# Mutational analysis of a minibinder against a Marinomonas reductase

The target was CDP-6-deoxy-L-threo-D-glycero-4-hexulose-3-dehydrase reductase from Marinomonas, possibly a single domain of it.

Target sequence: MNMNNKRISLQQGTSEKHFPATEESILEVLIAHSVPIKHACQNGTCGICLTPLITGEIDYGSRQPRGLSDKEQAAGYFLPCIAKCKTDIRIGPPKVKVHR

Starting minibinder: SNDLIDFLESVKNMSDDNLEDLAENRVDVAKDQLKEIIEMRKQGKFSSKKIQDLIKEAVSRLKKYAKDPDLIDLIDILLQ

Modelled complex:
């Protein structure tokens, strides 16, 4: 049963892709749809997955995003690995490139 | 405190490519986490052999890619 009816919109230059949010983290949704996103810890402590949150609200639940500095949060970044949608969201491309 | 253990476990298990990113692109996060781990040790916490071994293994792997002098210093403290 999908208990989430929110939408994730990924802005890629002039185009957008849309994914349904699920009960999984935003990272898991992006991975399930073959979106390149570098990640490591998946527990919010390293911050490698940091991604721009352009619009909307996310919820970290009981986790603390220790891998995200206050400056990065103020600049509009979030950690998809421990985040779920509170509303529909629009995100930019993940900050750390995968092709290394 | 639980987050500090999670961080160390993650560093222990990261790919080399992810360790390089942590050391280069997330260096301030790494430094802040290591400072807190050092403080926990000063308080007499994290004293078990299991956690001491975890600390040494994780920071030894991170040291391979560390270029920031403050990060290197923090790693060297934890390797003592």
């Amino acid at each position: 049963m999908n208990m989430n009816n929110k939408r994730i919109s990924l802005q890629q230059g002039t185009s957008e892709k849309h994914f349904p949010a699920t009960e999984e983290s935003i990272l898991e949704v992006l991975i399930a749809h073959s979106v390149p996103i570098k990640h490591a810890c998946q527990n919010g402590t390293c911050g490698i997955c940091l991604t721009p949150l352009i619009t909307g609200e996310i919820d970290y639940g009981s986790r603390q995003p220790r891998g995200l500095s206050d400056k990065e949060q103020a600049a509009g970044y979030f950690l998809p690995c421990i985040a779920k949608c509170k509303t529909d969201i629009r995100i930019g491309p993940p900050k750390v490139k995968v092709h290394r | 405190s639980n987050d500090l253990i999670d961080f160390l476990e993650s560093v222990k298990n990261m790919s080399d490519d992810n360790l390089e990113d942590l050391a280069e692109n997330r260096v301030d996060v790494a430094k802040d986490q290591l400072k807190e781990i050092i403080e926990m040790r000063k308080q007499g916490k994290f004293s078990s052999k299991k956690i001491q071994d975890l600390i040494k293994e994780a920071v030894s792997r991170l040291k391979k890619y560390a270029k920031d002098p403050d990060l290197i210093d923090l790693i060297d403290i934890l390797l003592q």

All structures, and all judgments of whether binding rose, fell or held steady, came from computation rather than measurement.

## Design 1: F7Q

In binder helix 1, F7 rested against target T45. In terms of predicted binding, F7Q was a large step backward from the parent sequence, here the starting minibinder. Q7 still reached T45, but binder D6 lost its salt bridge to target R63. A polar amide probably replaced the hydrophobic ring poorly.

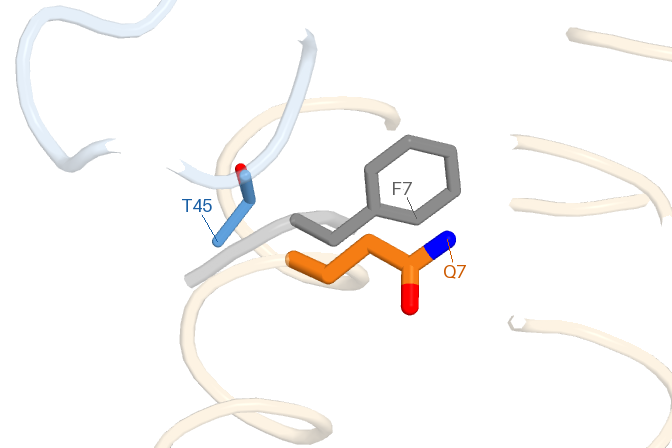
F7Q beside target T45, with the old side chain in gray, the new one in orange and target residues in blue. Throughout, dashed lines are the polar contacts of just the one model drawn; the text follows the consensus of the predictions, so the two can differ.

## Design 2: L22W

L22, in helix 2, only grazed target C46 and I48. The predicted outcome for L22W, relative to the parent sequence, was a heavy loss. W22 packed against both and hydrogen-bonded to the C46 backbone, while binder N18 lost its packing on target A40 and I48. The bulky indole may have gained contacts by displacing its neighbors.

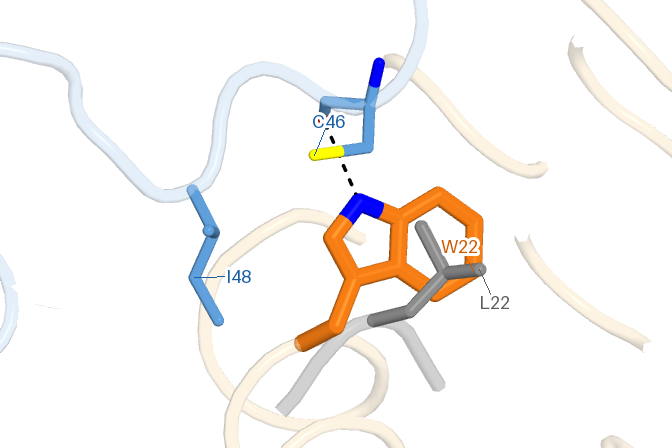
L22W with target C46 and I48.

## Design 3: E9K

E9, in helix 1, had no lasting contact with the target. The sequence containing E9K was predicted to bind about as tightly as the parent sequence, which was retained. K9 also stayed clear of the target, probably explaining why the charge reversal was tolerated.

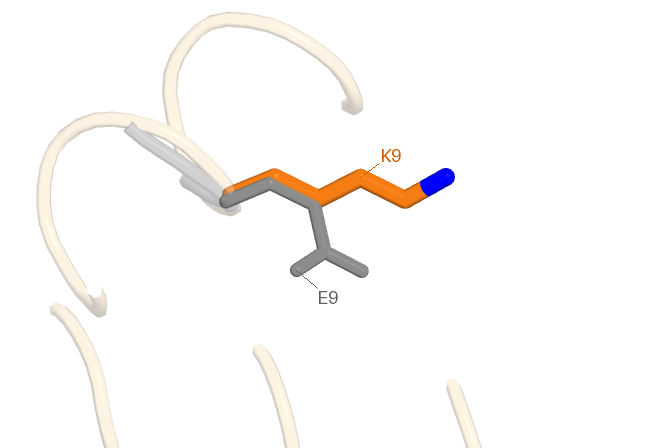
E9K, with no target residue near enough to be drawn.

## Design 4: V27M/Q33M/E39K/S48D

In helix 2, Q33 hydrogen-bonded to the backbone of target T45; V27, E39 and the loop residue S48 made no persistent contact. The V27M/Q33M/E39K/S48D variant was predicted to engage the target more strongly and became the parent sequence. M33 lay against target T45 and R66, and binder D21 gained contacts with target I48 and K95. The other new side chains remained off the interface. Methionine's flexible, nonpolar chain may have suited the T45 methyl group and the R66 stem, although its contribution was not isolated.

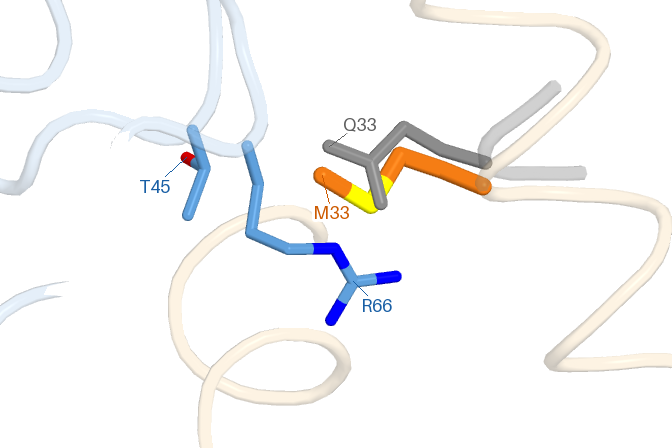
Q33M with target T45 and R66.

## Design 5: D3L/N18Q/D21E/R26Q

Binder D3, in helix 1, formed a salt bridge with target R66. In helix 2, N18 hydrogen-bonded to the target's H39 backbone, D21 paired with its K38 and K95, and R26 bound its E72 and the C46 and G67 backbones. In predicted binding, D3L/N18Q/D21E/R26Q fell far behind the parent sequence. L3 offered only packing, Q18 kept the H39 bond, and E21 lost K95. Q26 reached only target G47. Losing the arginine's polar network was a plausible cause, though not separable from the other changes.

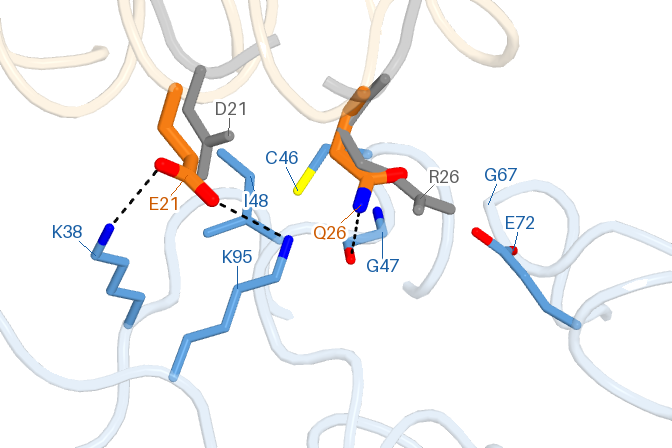
R26Q and D21E with target residues including K38, C46, G47, G67, E72 and K95.

## Design 6: D6N/S10W/M14T/D17Y

In helix 1, D6 brushed the target, while S10 touched target C41 and hydrogen-bonded to N43. The loop residue M14 covered target A40, C46 and I48, and D17, in helix 2, paired with target R100. The computed result for D6N/S10W/M14T/D17Y was a large loss against the parent sequence. N6 remained marginal, T14 lost contact, and Y17 moved to target K97 and V98. W10 took over the surface M14 had covered but lacked the N43 bond. A small polar residue beside a long hydrophobic one may have fitted better than this rearrangement.

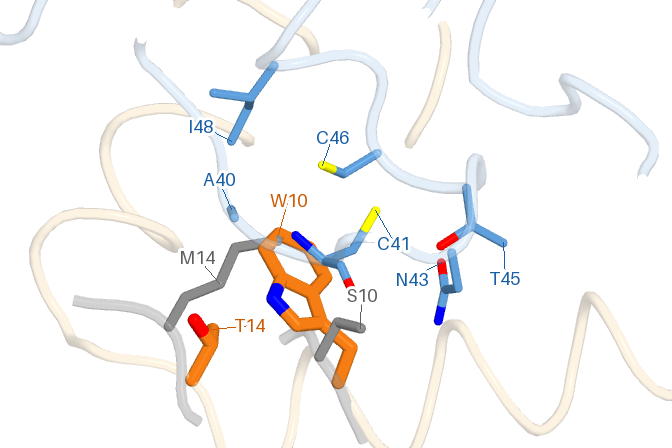
S10W and M14T with target A40, C41, N43, T45, C46 and I48.

## Design 7: R26M

Binder R26 linked target E72 to the C46 and G67 backbones and lay against G47. The sequence containing R26M was predicted to bind far more loosely than the parent sequence. No reliable binding pose emerged. Methionine offered a long chain without charge or hydrogen-bond donors, suggesting that the guanidinium group was what mattered.

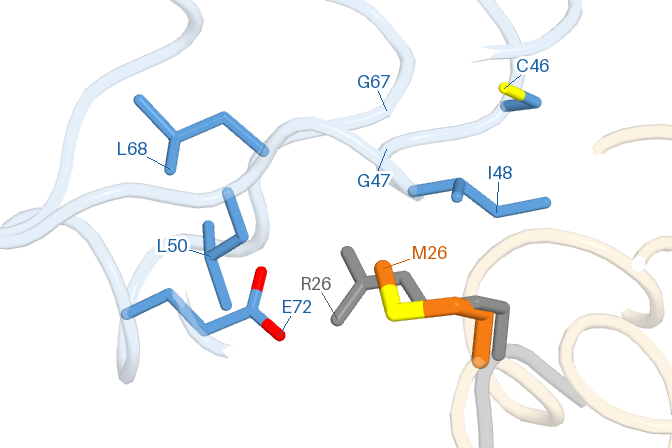
R26M with target residues including C46, G47, G67 and E72.

## Design 8: D3R/F7V/D21R/L22E

Binder D3 paired with target R66, and binder D21 with target K38 and K95; F7 touched target T45, and L22 lay at the interface's edge. The D3R/F7V/D21R/L22E variant was expected to engage the target much less strongly than the parent sequence. Its placement was uncertain. Arginines facing basic residues, a smaller side chain at 7 and a charge at 22 could each have contributed.

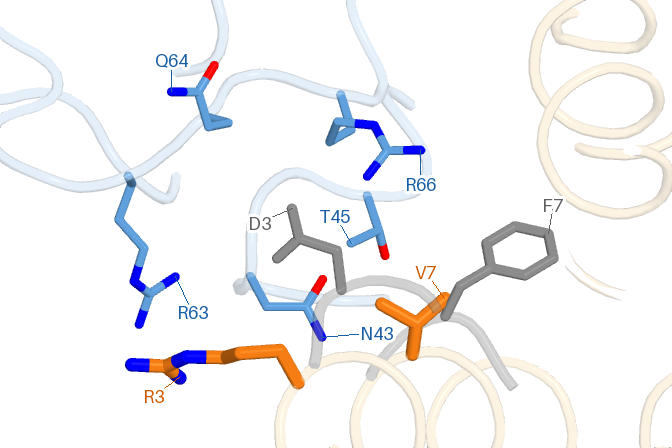
D3R and F7V, laid onto the earlier design's pose, with target residues including T45, R63 and R66.

## Design 9: F7E/E20R/D21E/E36D

F7 met target T45, while the helix 2 residues E20, D21 and E36 formed salt bridges with target R100, K38/K95 and R66, respectively. For modelled binding, F7E/E20R/D21E/E36D was a step down from the parent sequence. Binder E7, D32 and D36 all paired with target R66, but binder D3 lost it. R20 made no lasting contact, and E21 gave up both lysines. The new pairings at R66 may have partly offset these losses.

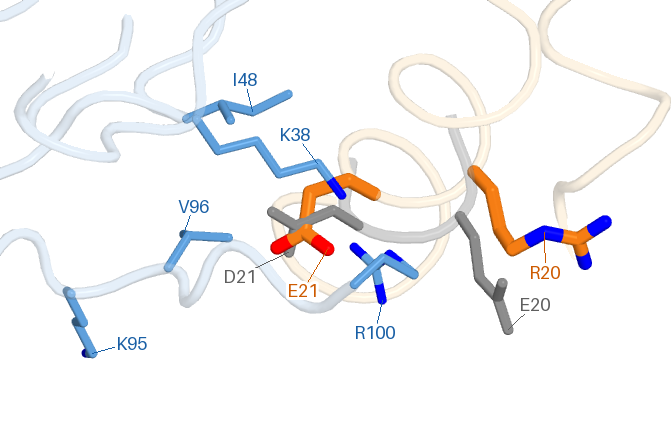
D21E and E20R with target K38, I48, K95, V96 and R100.

## Design 10: D3P/D6N/R26A/M33H

Binder D3 and M33 contacted target R66, D6 was peripheral, and R26 held target E72 and nearby backbone. The predicted outcome for D3P/D6N/R26A/M33H was a severe loss relative to the parent sequence. The complex could not be modelled with confidence. Removing the arginine was a likely cause, given R26M, although proline might also have disturbed helix 1.

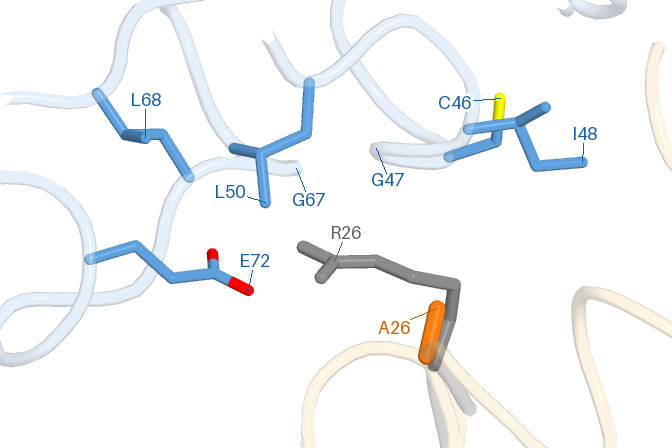
R26A with target residues including C46, G47, G67 and E72.

## Design 11: D3W

D3 packed against target R66 and formed a salt bridge with it. The sequence containing D3W bound with essentially unchanged predicted tightness, so the parent sequence stayed. W3 still lay against R66. The salt bridge appeared dispensable, perhaps because aromatic packing on arginine compensated.

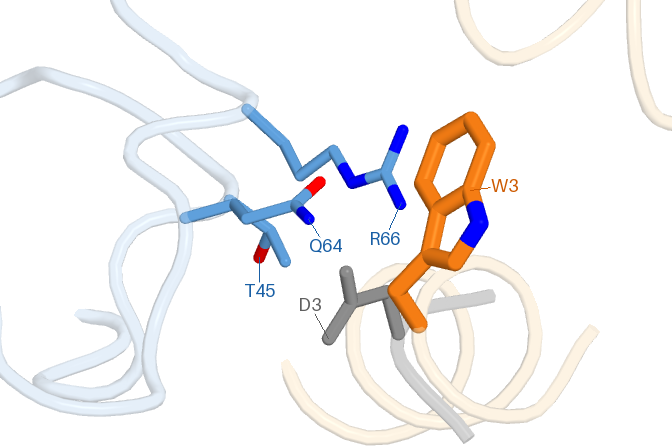
D3W with target T45, Q64 and R66.

## Design 12: D3Y/F7M/L22A/M33L

Binder D3, F7 and M33 together covered target T45 and R66, while L22 skimmed target C46 and I48. The D3Y/F7M/L22A/M33L variant was predicted to engage the target far more weakly than the parent sequence. It yielded no trustworthy pose. Since position 3 had tolerated an aromatic residue, altered packing at 7, 22 or 33 seemed the likelier cause.

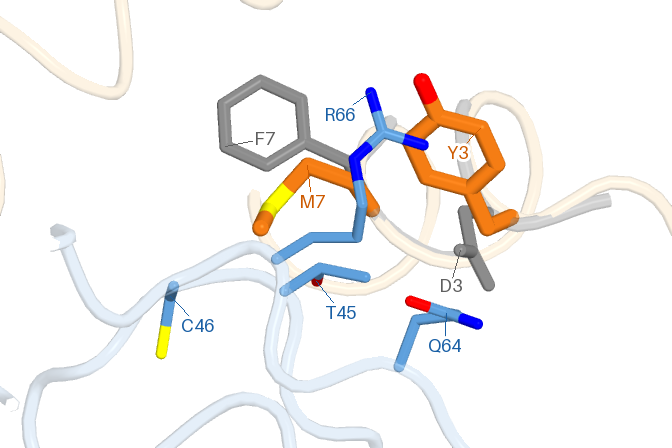
D3Y and F7M, laid onto the earlier design's pose, with target T45, C46, Q64 and R66.

## Design 13: N18D

N18 hydrogen-bonded to the backbone of target H39 and touched A40 and I48. In terms of predicted binding, N18D was an improvement, and it was carried into the parent sequence. D18 kept the A40 contact and formed a salt bridge with target K97, while the H39 bond and the link from binder D21 to target K95 disappeared. A carboxylate of nearly the same size probably suited this lysine-rich surface better than the amide.

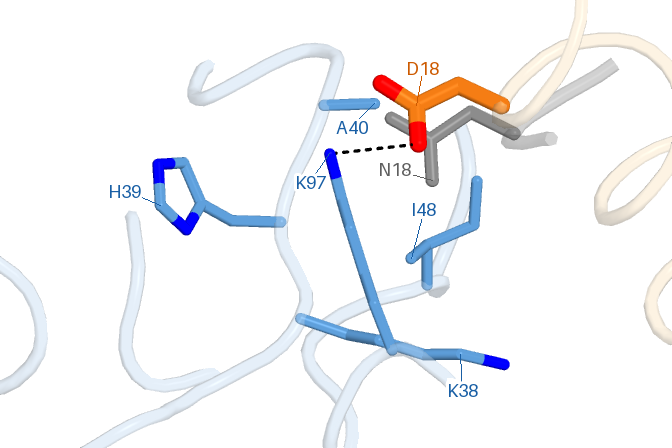
N18D with target K38, H39, A40, I48 and K97.

## Design 14: L22G

L22 still made only glancing contact with target C46 and I48. With the updated parent sequence as the comparison, the computed outcome for L22G was a large loss. No dependable pose was found. Such slight contacts did not explain the result; leucine may have supported the binder's own packing, and glycine tends to destabilize helices.

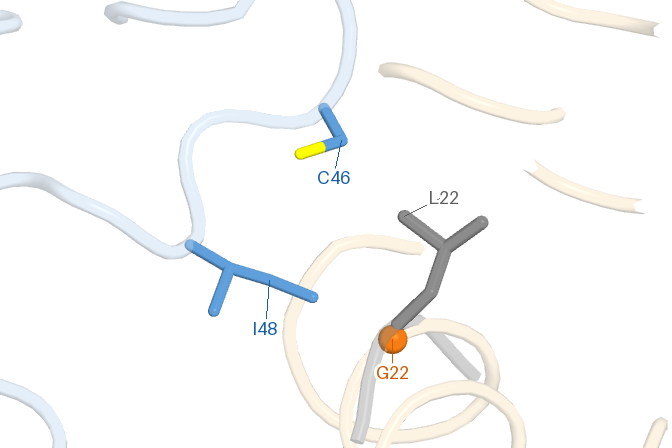
L22G with target C46 and I48.

## Design 15: F7H/D18L/D21F/E36Y

F7 rested on target T45, D18 and D21 paired with target K97 and K38, respectively, and E36 grazed target R66. The sequence containing F7H/D18L/D21F/E36Y was expected to bind much more loosely than the parent sequence. Its binding mode was unresolved. Removing both lysine partners while making position 7 more polar offered a plausible joint explanation.

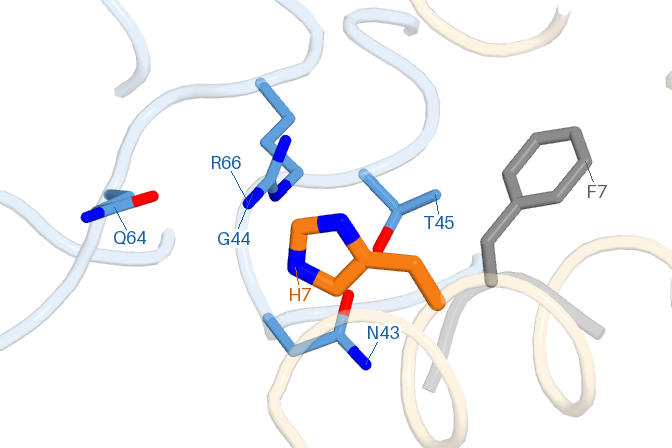
F7H with target N43, G44, T45, Q64 and R66.

## Design 16: R26E

R26 retained its bonds to target E72 and the C46 and G67 backbones, and packed against G47 and L50. The R26E variant engaged the target far less strongly than the parent sequence in the prediction. It could not be placed reliably. Glutamate could not donate those hydrogen bonds and would probably have repelled E72.

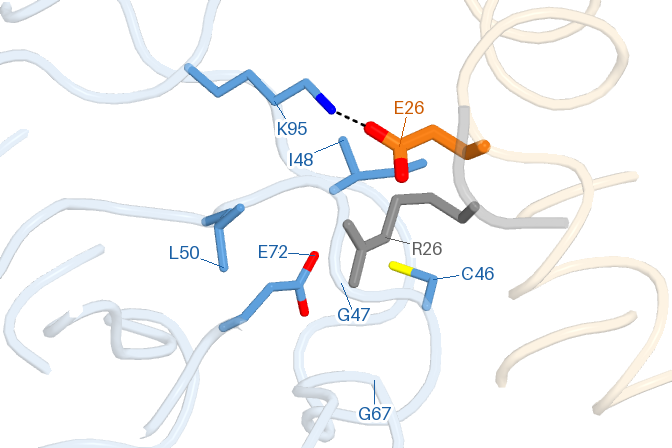
R26E with target residues including C46, G47, G67 and E72.

## What the target favored

The best sequence was design 13, which combined N18D with V27M/Q33M/E39K/S48D. It was predicted to bind far better than the starting minibinder, with a confidently modelled interface.

Final sequence: SNDLIDFLESVKNMSDDDLEDLAENRMDVAKDMLKEIIKMRKQGKFSDKKIQDLIKEAVSRLKKYAKDPDLIDLIDILLQ

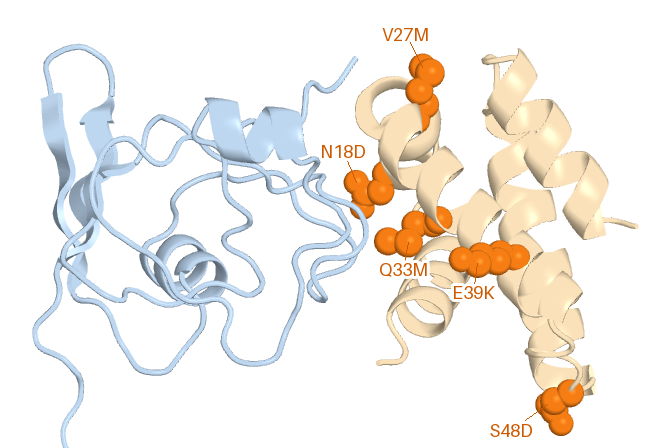
The final complex, with the target in pale blue, the binder in pale orange and side chains that differ from the start as orange spheres.

On this surface, made mostly of loops, the predictions favored arginine at binder position 26, joining target E72 to the C46 and G67 backbones. They also favored phenylalanine at 7 against target T45, leucine at 22 despite its slight contact, and aspartate at 18 facing target K97.

Support was less direct for binder D21 opposite target K38, S10 bonding to target N43, M14 over target A40 and C46, and M33 over target T45 and R66, because these positions changed only in combination. Binder V29 packed against target C46 and G67 but was never varied. Positions 3 and 9 tolerated tryptophan and lysine, respectively.

The predictions argued against replacing R26, making position 7 polar, and putting either a bulky ring or glycine at 22. More tentatively, they disfavored removing the binder's acidic residues opposite the target's lysines.